Student: How does a small protein hold on to a mostly helical surface where leucines, methionines and aromatic rings lie among charged and polar side chains? The target is a DNA-binding response regulator from Paenibacillaceae, possibly just one domain of it, and the design is a 92-residue minibinder.

The target sequence is: MIRMIIADDEHITRMGLQSLDWEEEGFELAGLGANGLEALALIRNVKPDLVLTDIKMPGLDGLALMALMQAEQPAIKWVFITAYHQLDYAMAAIKLGAVGFVLKPTDPDEIMAACRKAKQAIEEDRQREAIELGLRHQLKEYSFTLQGMLVPDHEVSKHNEVIALIMDEIELNYQHEMTIAKVADKLHYHPDYLSRLFKKETGENFSDTLTRIRLQKAMDMLADPQRKVFEIASQVGIRDARYFGQLFKKYFGQTPNDFRKMLFVRSDERGDALNDK

The starting binder is: MSTALFRNQLSRLQFPMMQLRVSAYILAENNLSEEAKQELIEVLRLLIRVARNLIRRIRASGENHEDIIRELEEIIRQARDLIEEVKRMPSN

Structure prediction before any mutation:
């Protein structure tokens, strides 16, 4: 829902604007202001996504209201209602970043079209903000992992042969069920000992190492557009394709299909060759 | 020999290099903020530091691991190139 405020100093105009099918169009009309000062108070209290305002109002006019609120709430989208003789003010509003304006006498279809344009801009801003928050969270996780690799807790160890045997088991068998317990049995070690040793010597537990290697192999396979995502998941040892997608997104911030699209963005005819089931 | 340990640490560093390439793609495709851009650059610089630290430790070992060093130097080059690419990206 897009929360909106209407500001117009004429009672009949406010009633007419209030009567439009805002809820069916995805808007919540959260307030009506009869002048610029009422509108200012409403904006501060409601924190709307959209303001539909007359340019000329008693007290604080619509352009001054927008300029003031751009400092406090820069995400607000603005649509102005203006008379023909006020077009210079409307052009100034557009230069300040207003989404658009509607000329009087107002046509309900023109009002709603301008507000739909604002709604689209708000939705695009919300999508971008969500993506940025996710990316910045992931960058913090990558930084934490890298800092752990830099801390001098990695002394050269005489257990290098055991680590090599574990890594060999992973390379040979990552496609199948693997646990540190099974590897420990095969190598004739106690599982708890081997688990602690592996974490100490490599900086990473066995499960995370296995996941990382499986995902590295999967990335290589995603470059082939003929391979289906569910087949890749199975081939790297992650039988549940839904879980594979979730895991891949956790580690890369994108689904396997979106990653594949990234590989083929370069105007290739096969940019939509991804086969996700 | 320390080959398996160093090889594993190389592998552990290759993975974030791939993750950061995806991050750069997401940043570019969505015209994300200058703050996100700078954070990505900082993590890429950290990756370079880790790679250089590993090269130093390999050389101090006295063992011949030219293949691993060469791969680490390639990671550093890729990270530097990506930093310059990110610097040239537009931002909101």
């Amino acid at each position: 829902m897009i929360r909106m405020i209407i500001a117009d100093d004429e009672h009949i105009t406010r009633m007419g604007l209030q009567s439009l099918d805002w809820e069916e169009e995805g808007f919540e009309l959260a307030g009506l202001g009869a002048n610029g000062l009422e509108a200012l108070a409403l904006i501060r209290n409601v924190k709307p996504d959209l303001v539909l305002t007359d340019i000329k109002m008693p007290g604080l006019d619509g352009l001054a209201l927008m300029a003031l609120m751009q400092a406090e709430q820069p995400a607000i989208k603005w649509v102005f209602i203006t008379a023909y003789h006020q077009l210079d003010y409307a052009m100034a509003a557009i230069k300040l970043g207003a989404v658009g304006f509607v000329l009087k006498p107002t046509d309900p279809d023109e009002i709603m079209a301008a507000c739909r344009k604002a709604k689209q801009a708000i939705e695009e801003d919300r999508q971008r903000e969500a993506i940025e928050l996710g990316l910045r969270h992931q960058l913090k996780e990558y930084s934490f992992t890298l800092q752990g690799m830099l801390v001098p807790d990695h002394e050269v160890s005489k257990h290098n042969e055991v680590i090599a045997l574990i890594m060999d088991e992973i390379e040979l068998n990552y496609q199948h069920e693997m646990t540190i317990a099974k590897v420990a049995d095969k190598l004739h070690y106690h599982p708890d000992y081997l688990s602690r040793l592996f974490k100490k010597e490599t900086g990473e537990n066995f499960s995370d190492t296995l996941t990382r290697i499986r995902l590295q192999k999967a990335m290589d396979m995603l470059a082939d557009p003929q391979r289906k995502v569910f087949e890749i998941a199975s081939q790297v040892g992650i039988r549940d394709a839904r879980y594979f997608g979730q895991l891949f997104k956790k580690y890369f911030g994108q689904t396997p299909n979106d990653f594949r699209k990234m590989l083929f963005v370069r105007s290739d005819e096969r940019g939509d060759a991804l086969n996700d089931k | 020999m320390s080959t398996a340990l160093f090889r594993n640490q190389l592998s552990r560093l290759q993975f974030p290099m791939m993750q950061l390439r995806v991050s750069a793609y997401i940043l570019a495709e969505n015209n994300l903020s200058e703050e996100a851009k700078q954070e990505l650059i900082e993590v890429l610089r950290l990756l370079i530091r880790v790679a250089r630290n590993l090269i130093r430790r390999i050389r101090a070992s006295g063992e011949n691991h030219e293949d691993i060093i060469r791969e680490l130097e390639e990671i550093i080059r890729q990270a530097r190139d990506l930093i310059e690419e990110v610097k040239r990206m537009p931002s909101n």

Tutor: It has to cover the greasy patches while leaving polar groups either water or a partner. All the structures and binding effects we discuss are computed, with nothing measured at the bench.

In the starting model, the binder's first helix lays Phe15, Met18 and Val22 against a target patch that includes Leu215, Met219, Phe252 and Phe259. Its second helix follows the target's Leu139, Leu146 and Leu150, and its N-terminus sits by the target's Asn160. Each step is compared with the current lead, the best design up to that point.

Student: What does p.Met1Ser do to the binder?

Tutor: It is predicted to be helpful, and Ser1 becomes part of the current lead. At this loop position, both methionine and serine make a backbone hydrogen bond to the target's Asn160, so that contact doesn't explain the gain. A small polar residue may simply suit the chain's end better than a long greasy one.

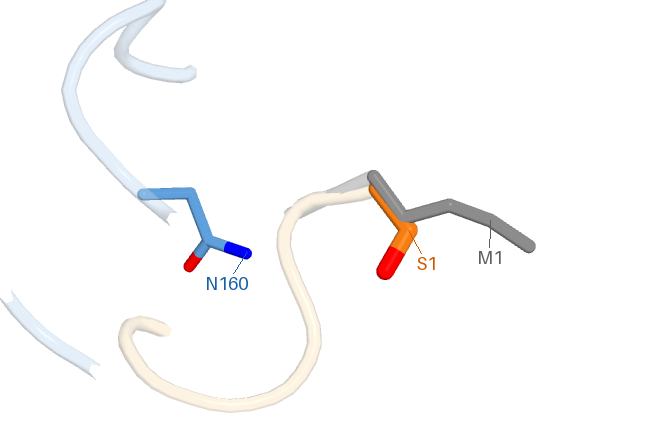
The replacement p.Met1Ser near the target's Asn160, with the old side chain in gray, the new one in orange and the target in blue. The close-ups each come from a single predicted structure, whose polar contacts are dashed; only those that persist from model to model count as bonds in the text.

Student: What about p.Phe6Tyr, in the first helix?

Tutor: The prediction is that it is harmless, with no gain, so Phe6 stays. Neither ring keeps hold of the target, and the added hydroxyl finds no lasting partner there. The binder's Arg12 loses touch with the target's Gly203 at no evident cost.

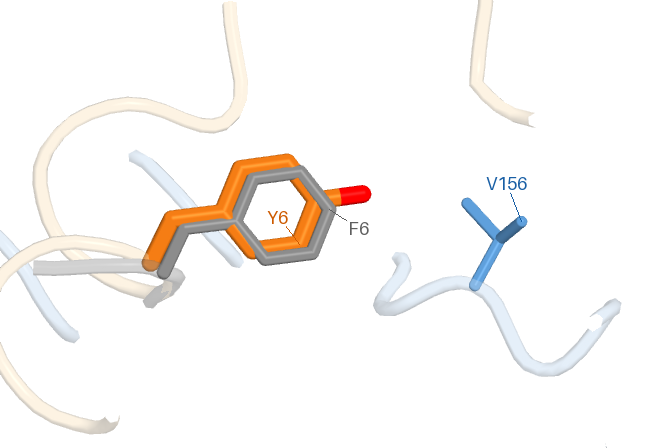
The replacement p.Phe6Tyr, shown with the target's Val156.

Student: And the same exchange further along, p.Phe15Tyr?

Tutor: That is predicted to be harmful, and the current lead keeps Phe15. Phenylalanine nestles among the target's Arg212, Leu215, Gln216, Met219, Tyr251 and Phe252. Tyrosine gains a hydrogen bond to the backbone of Gln216 but gives up Arg212, Leu215 and Tyr251. Elsewhere, the binder's Ser1 and Leu5 lose their backbone bonds to the target's Asn160, and its Ala4 leaves the target's Ala164. Binder Arg12 also comes close to the like charge of target Arg212.

My inference is that accommodating the hydroxyl shifts the ring in a largely nonpolar pocket, and the new bond doesn't repay the lost packing.

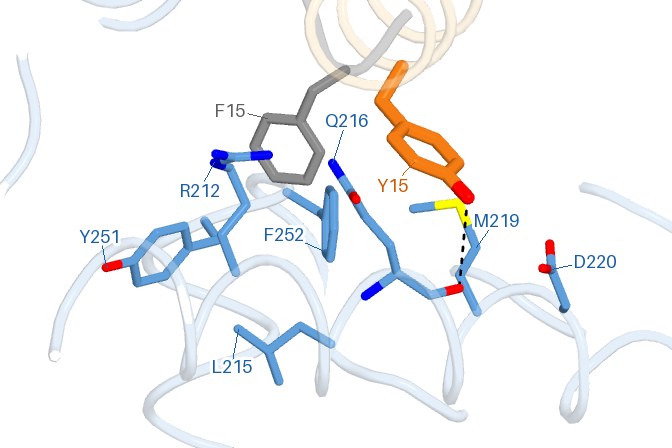
The replacement p.Phe15Tyr among the target's Arg212, Leu215, Gln216, Met219, Tyr251 and Phe252.

Student: How does p.Ser2Ala fare, in the N-terminal loop?

Tutor: It comes out harmless in the model and isn't carried forward. Either residue only grazes the target's Asn160, which suggests that the serine hydroxyl contributes little here. A contact appears between binder Val43 and target Tyr142 without improving the design.

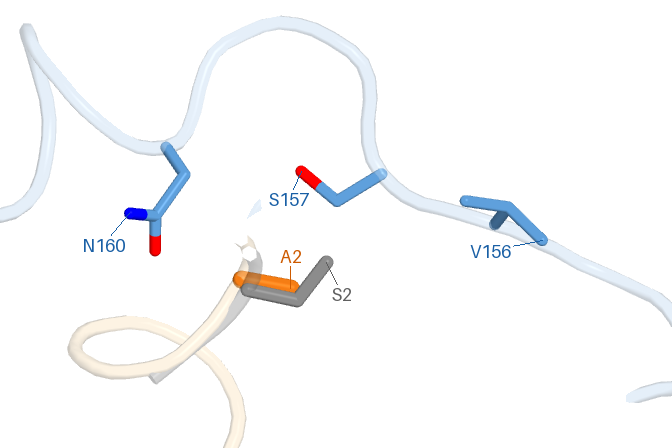
The replacement p.Ser2Ala beside the target's Val156, Ser157 and Asn160.

Student: In the second helix, what comes of p.Asn53Ile?

Tutor: This step is predicted to be harmless, and Asn53 remains. Asparagine rests against the target's Leu150, whereas isoleucine, although greasier, only brushes it. The binder's Arg57 gains hydrogen bonds to the target backbone at Leu150 and Val151, and the target's Asn160 trades its bond with binder Leu5 for one with Ser2. Together these changes bring no clear advantage.

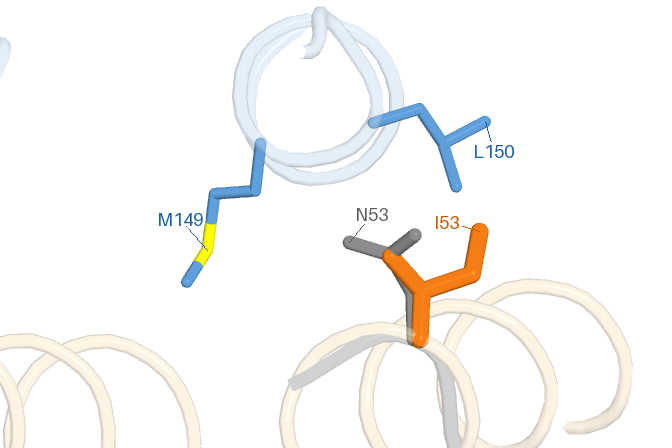
The replacement p.Asn53Ile with the target's Met149 and Leu150.

Student: What happens with p.Leu5Arg, early in the first helix?

Tutor: The model predicts harm, so Leu5 is retained. Leucine makes a backbone hydrogen bond to the target's Asn160. Arginine loses it and only skims the target's Glu155, Val156, Asn160 and Glu201, forming no salt bridge with either glutamate. Binder Asn8 also loses its hydrogen bond to target Arg212, while binder Arg12 loses its contact with target Gly203 and its salt bridge to Glu204. The long, charged side chain plausibly unsettles this stretch while offering nothing firm in return.

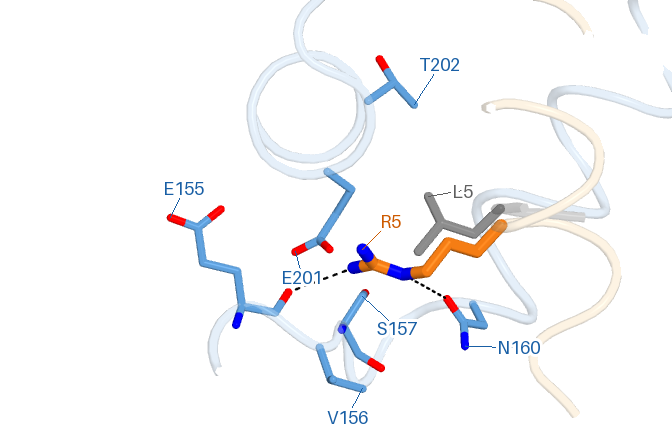
The replacement p.Leu5Arg near the target's Glu155, Val156, Asn160 and Glu201.

Student: And p.Leu5Val at the same position?

Tutor: Valine is predicted to be harmless, though it doesn't displace the current lead. It preserves the backbone bond to the target's Asn160 and leans on the target's Ser157 and Ile163, while binder Thr3 adds its own backbone bond to Asn160. So leucine's exact shape seems dispensable, and arginine's trouble more likely lies in its charge or length.

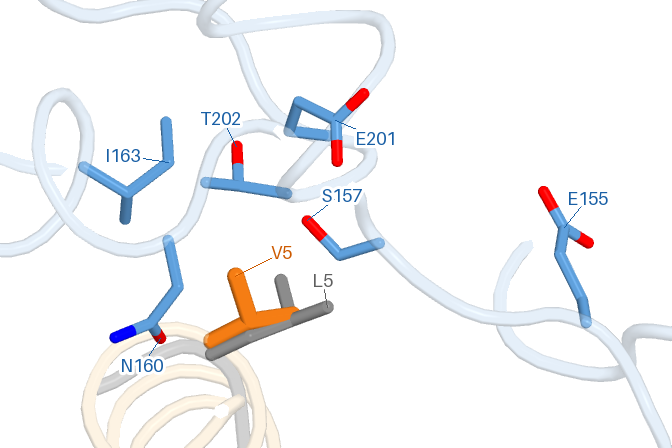
The replacement p.Leu5Val near the target's Ser157, Asn160 and Ile163.

Student: What does p.Glu35Asp do, at the start of the second helix?

Tutor: It is expected to be harmless, and Glu35 stays. In the current lead, this glutamate has only a glancing contact with the target's Arg136, as does the shorter aspartate. The charge is preserved, and there seems to be little grip to lose.

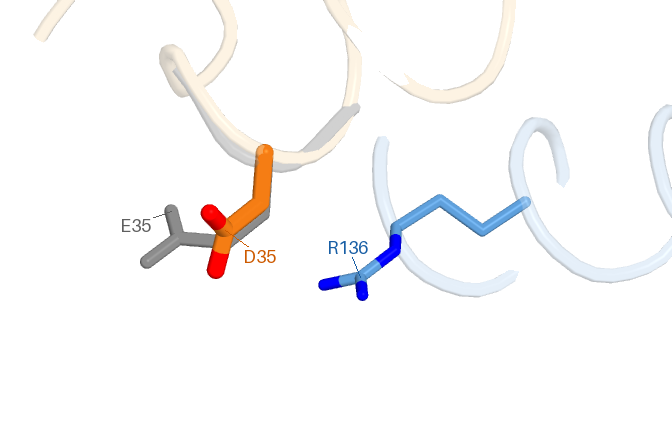
The replacement p.Glu35Asp with the target's Arg136.

Student: How about p.Asn53Val?

Tutor: Harmless, by the prediction, and it isn't adopted. Valine lies against the target's Leu150 as asparagine does. Binder Arg57 gains hydrogen bonds to the target backbone at Met149 and Leu150, binder Leu32 leaves target Ile131, and target Asn160 again switches from binder Leu5 to Ser2. Neither branched nonpolar residue outdoes asparagine, so extra greasiness seems to earn little here.

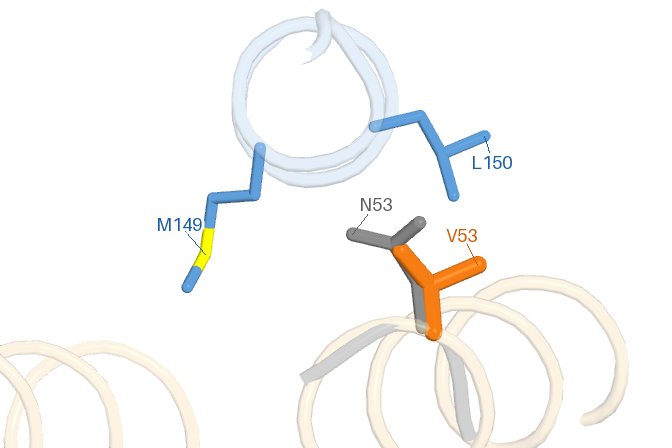
The replacement p.Asn53Val with the target's Met149 and Leu150.

Student: What is the effect of p.Leu46Val, midway along that helix?

Tutor: The replacement is predicted to be harmless, leaving the current lead as it is. Leucine reaches the target's Ser143, Leu146 and Gln147, and the shorter valine keeps Leu146 and Gln147. The target's Tyr142 gains binder Val43 as a neighbor and loses Leu20, and the same Asn160 switch recurs. Reaching Ser143 from this position appears to be optional.

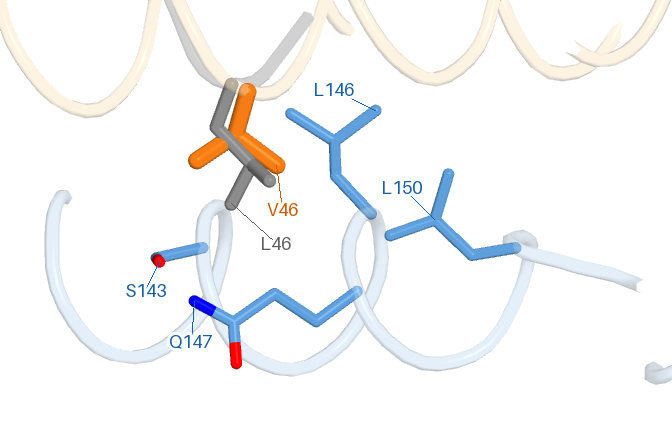
The replacement p.Leu46Val beside the target's Ser143, Leu146, Gln147 and Leu150.

Student: And p.Leu40Met, also in the second helix?

Tutor: The model finds it harmless, and Leu40 stays. Both side chains sit against the target's Leu139, with no other contact changing. Methionine is flexible, nonpolar and similar in size, so it probably does the same job.

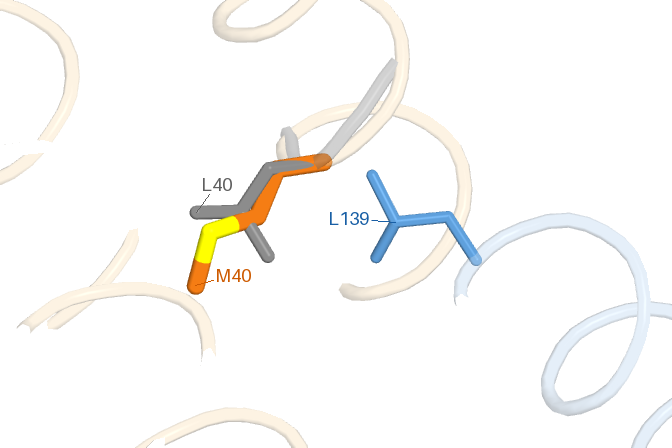
The replacement p.Leu40Met with the target's Leu139.

Student: What about its neighbor, with p.Glu39Met?

Tutor: That step is predicted to be harmless and isn't kept. Glutamate lies along the target's Arg136 and forms a salt bridge with it. Methionine gives up the bridge but spreads across the target's Arg136, Leu139 and Lys140. Arg136 then takes a hydrogen bond from binder Ser33 and a salt bridge from Glu35, while parting from Ala36. Farther off, binder Leu5 loses its backbone bond, and binder Arg12 leaves target Gly203 and nears the positive Arg212. The new packing and Arg136's substitute partners may offset these losses.

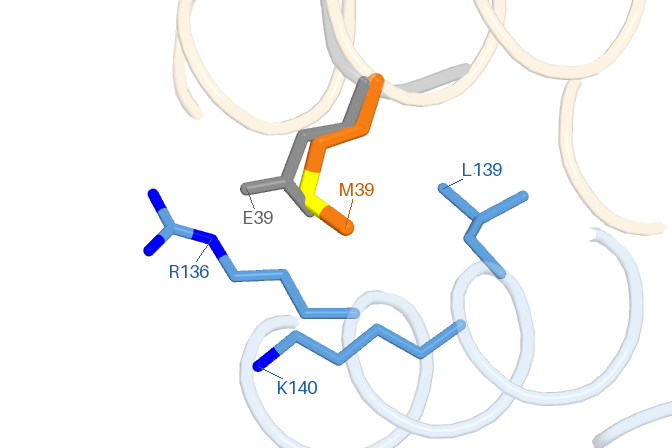
The replacement p.Glu39Met beside the target's Arg136, Leu139 and Lys140.

Student: How does p.Leu46Pro turn out?

Tutor: It is predicted to be harmless, although Leu46 remains in the current lead. Proline keeps none of leucine's contacts with the target's Ser143, Leu146 and Gln147. Binder Val43 picks up target Tyr142, and target Asn160 again swaps partners. Proline lacks a backbone amide hydrogen and usually strains a helix, so the contacts don't fully explain this tolerance. Together with the valine result, it suggests that this side chain adds little to predicted binding.

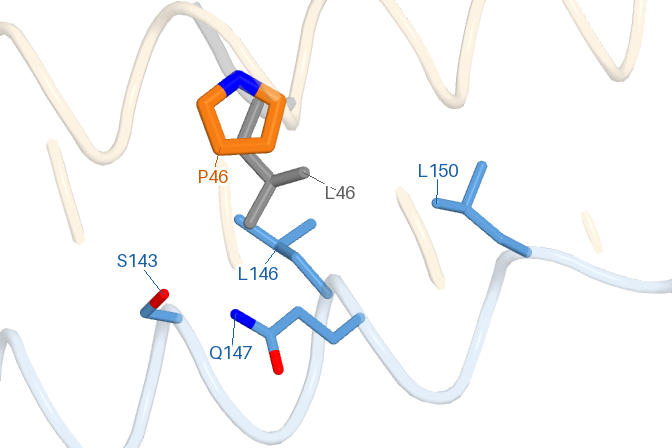
The replacement p.Leu46Pro beside the target's Ser143, Leu146, Gln147 and Leu150.

Student: Back in the first helix, what does p.Phe6Leu do?

Tutor: Its computed effect is harmless, and Phe6 stays. Like phenylalanine and tyrosine, leucine makes no persistent contact with the target, which probably explains the indifference. Binder Glu35 gains a salt bridge with target Arg136, and binder Arg12 slips off target Gly203.

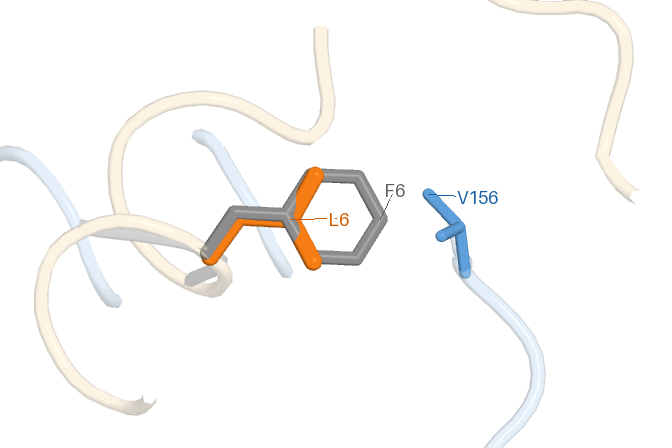
The replacement p.Phe6Leu, shown with the target's Val156.

Student: And p.Asn8His, in the same helix?

Tutor: Histidine is predicted to be helpful, and it joins Ser1 in the current lead. Asparagine touches the target's Met167 and hydrogen-bonds to its Arg212. Histidine instead settles against the target's Phe198, Thr202 and Thr209 and hydrogen-bonds to Glu204. Nearby, binder Thr3 gains a backbone bond to target Asn160, binder Ala4 meets target Ile163, and binder Gln9 bonds to the backbone of target Thr202.

In exchange, the binder loses Ser11's hydrogen bond to target Gln216, Arg12's salt bridge to target Glu204 and Phe15's contact with target Met219. A ring that offers both a flat face and polar nitrogens may suit this mixed pocket well enough to outweigh those losses.

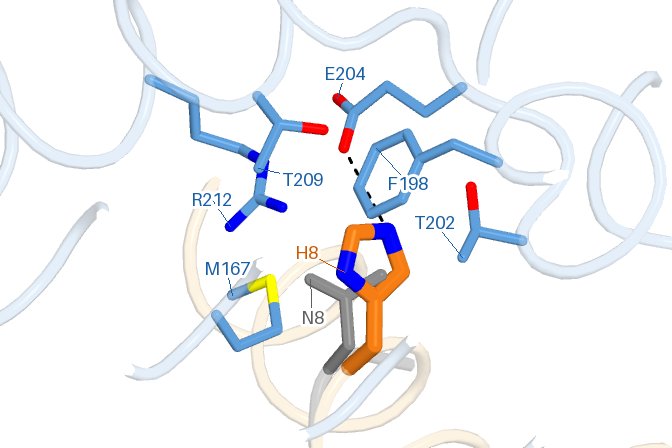
The replacement p.Asn8His among the target's Met167, Phe198, Thr202, Glu204, Thr209 and Arg212.

Student: Which design is best overall?

Tutor: The one carrying p.Met1Ser and p.Asn8His. It is predicted to improve on the start, and its interface is modelled with confidence.

Its sequence is: SSTALFRHQLSRLQFPMMQLRVSAYILAENNLSEEAKQELIEVLRLLIRVARNLIRRIRASGENHEDIIRELEEIIRQARDLIEEVKRMPSN

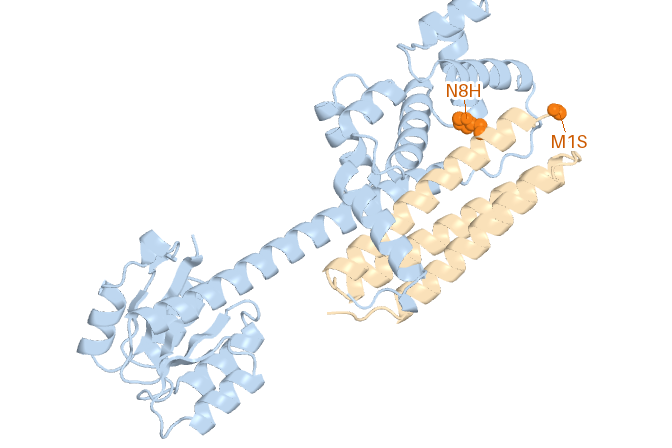
The whole final complex, with the target in pale blue, the binder in pale orange and the side chains from p.Met1Ser and p.Asn8His as orange spheres.

Student: So what does this target want from a binder?

Tutor: The predictions favor a nonpolar core with polar partners around it. On the binder's first helix, that means an unsubstituted phenyl ring at position 15, with Met18 and Val22 covering the target's adjoining methionines and aromatics. On the second, Leu40, Val43, Leu47 and Val50 follow the target's leucine stripe, and methionine also serves at position 40. The binder's Arg12, Gln19 and Ser33 supply hydrogen bonds. Of all these, only positions 15 and 40 are varied, so the other roles rest on modelled contacts alone.

Near the binder's N-terminus, the predictions favor serine over methionine at position 1, leucine or valine at 5, and a histidine at 8 that both packs and hydrogen-bonds. Positions 2, 6, 35, 39, 46 and 53 tolerate the replacements tried but gain nothing clear from them. The changes to avoid, according to the model, are arginine at position 5 and a hydroxyl on the ring at 15.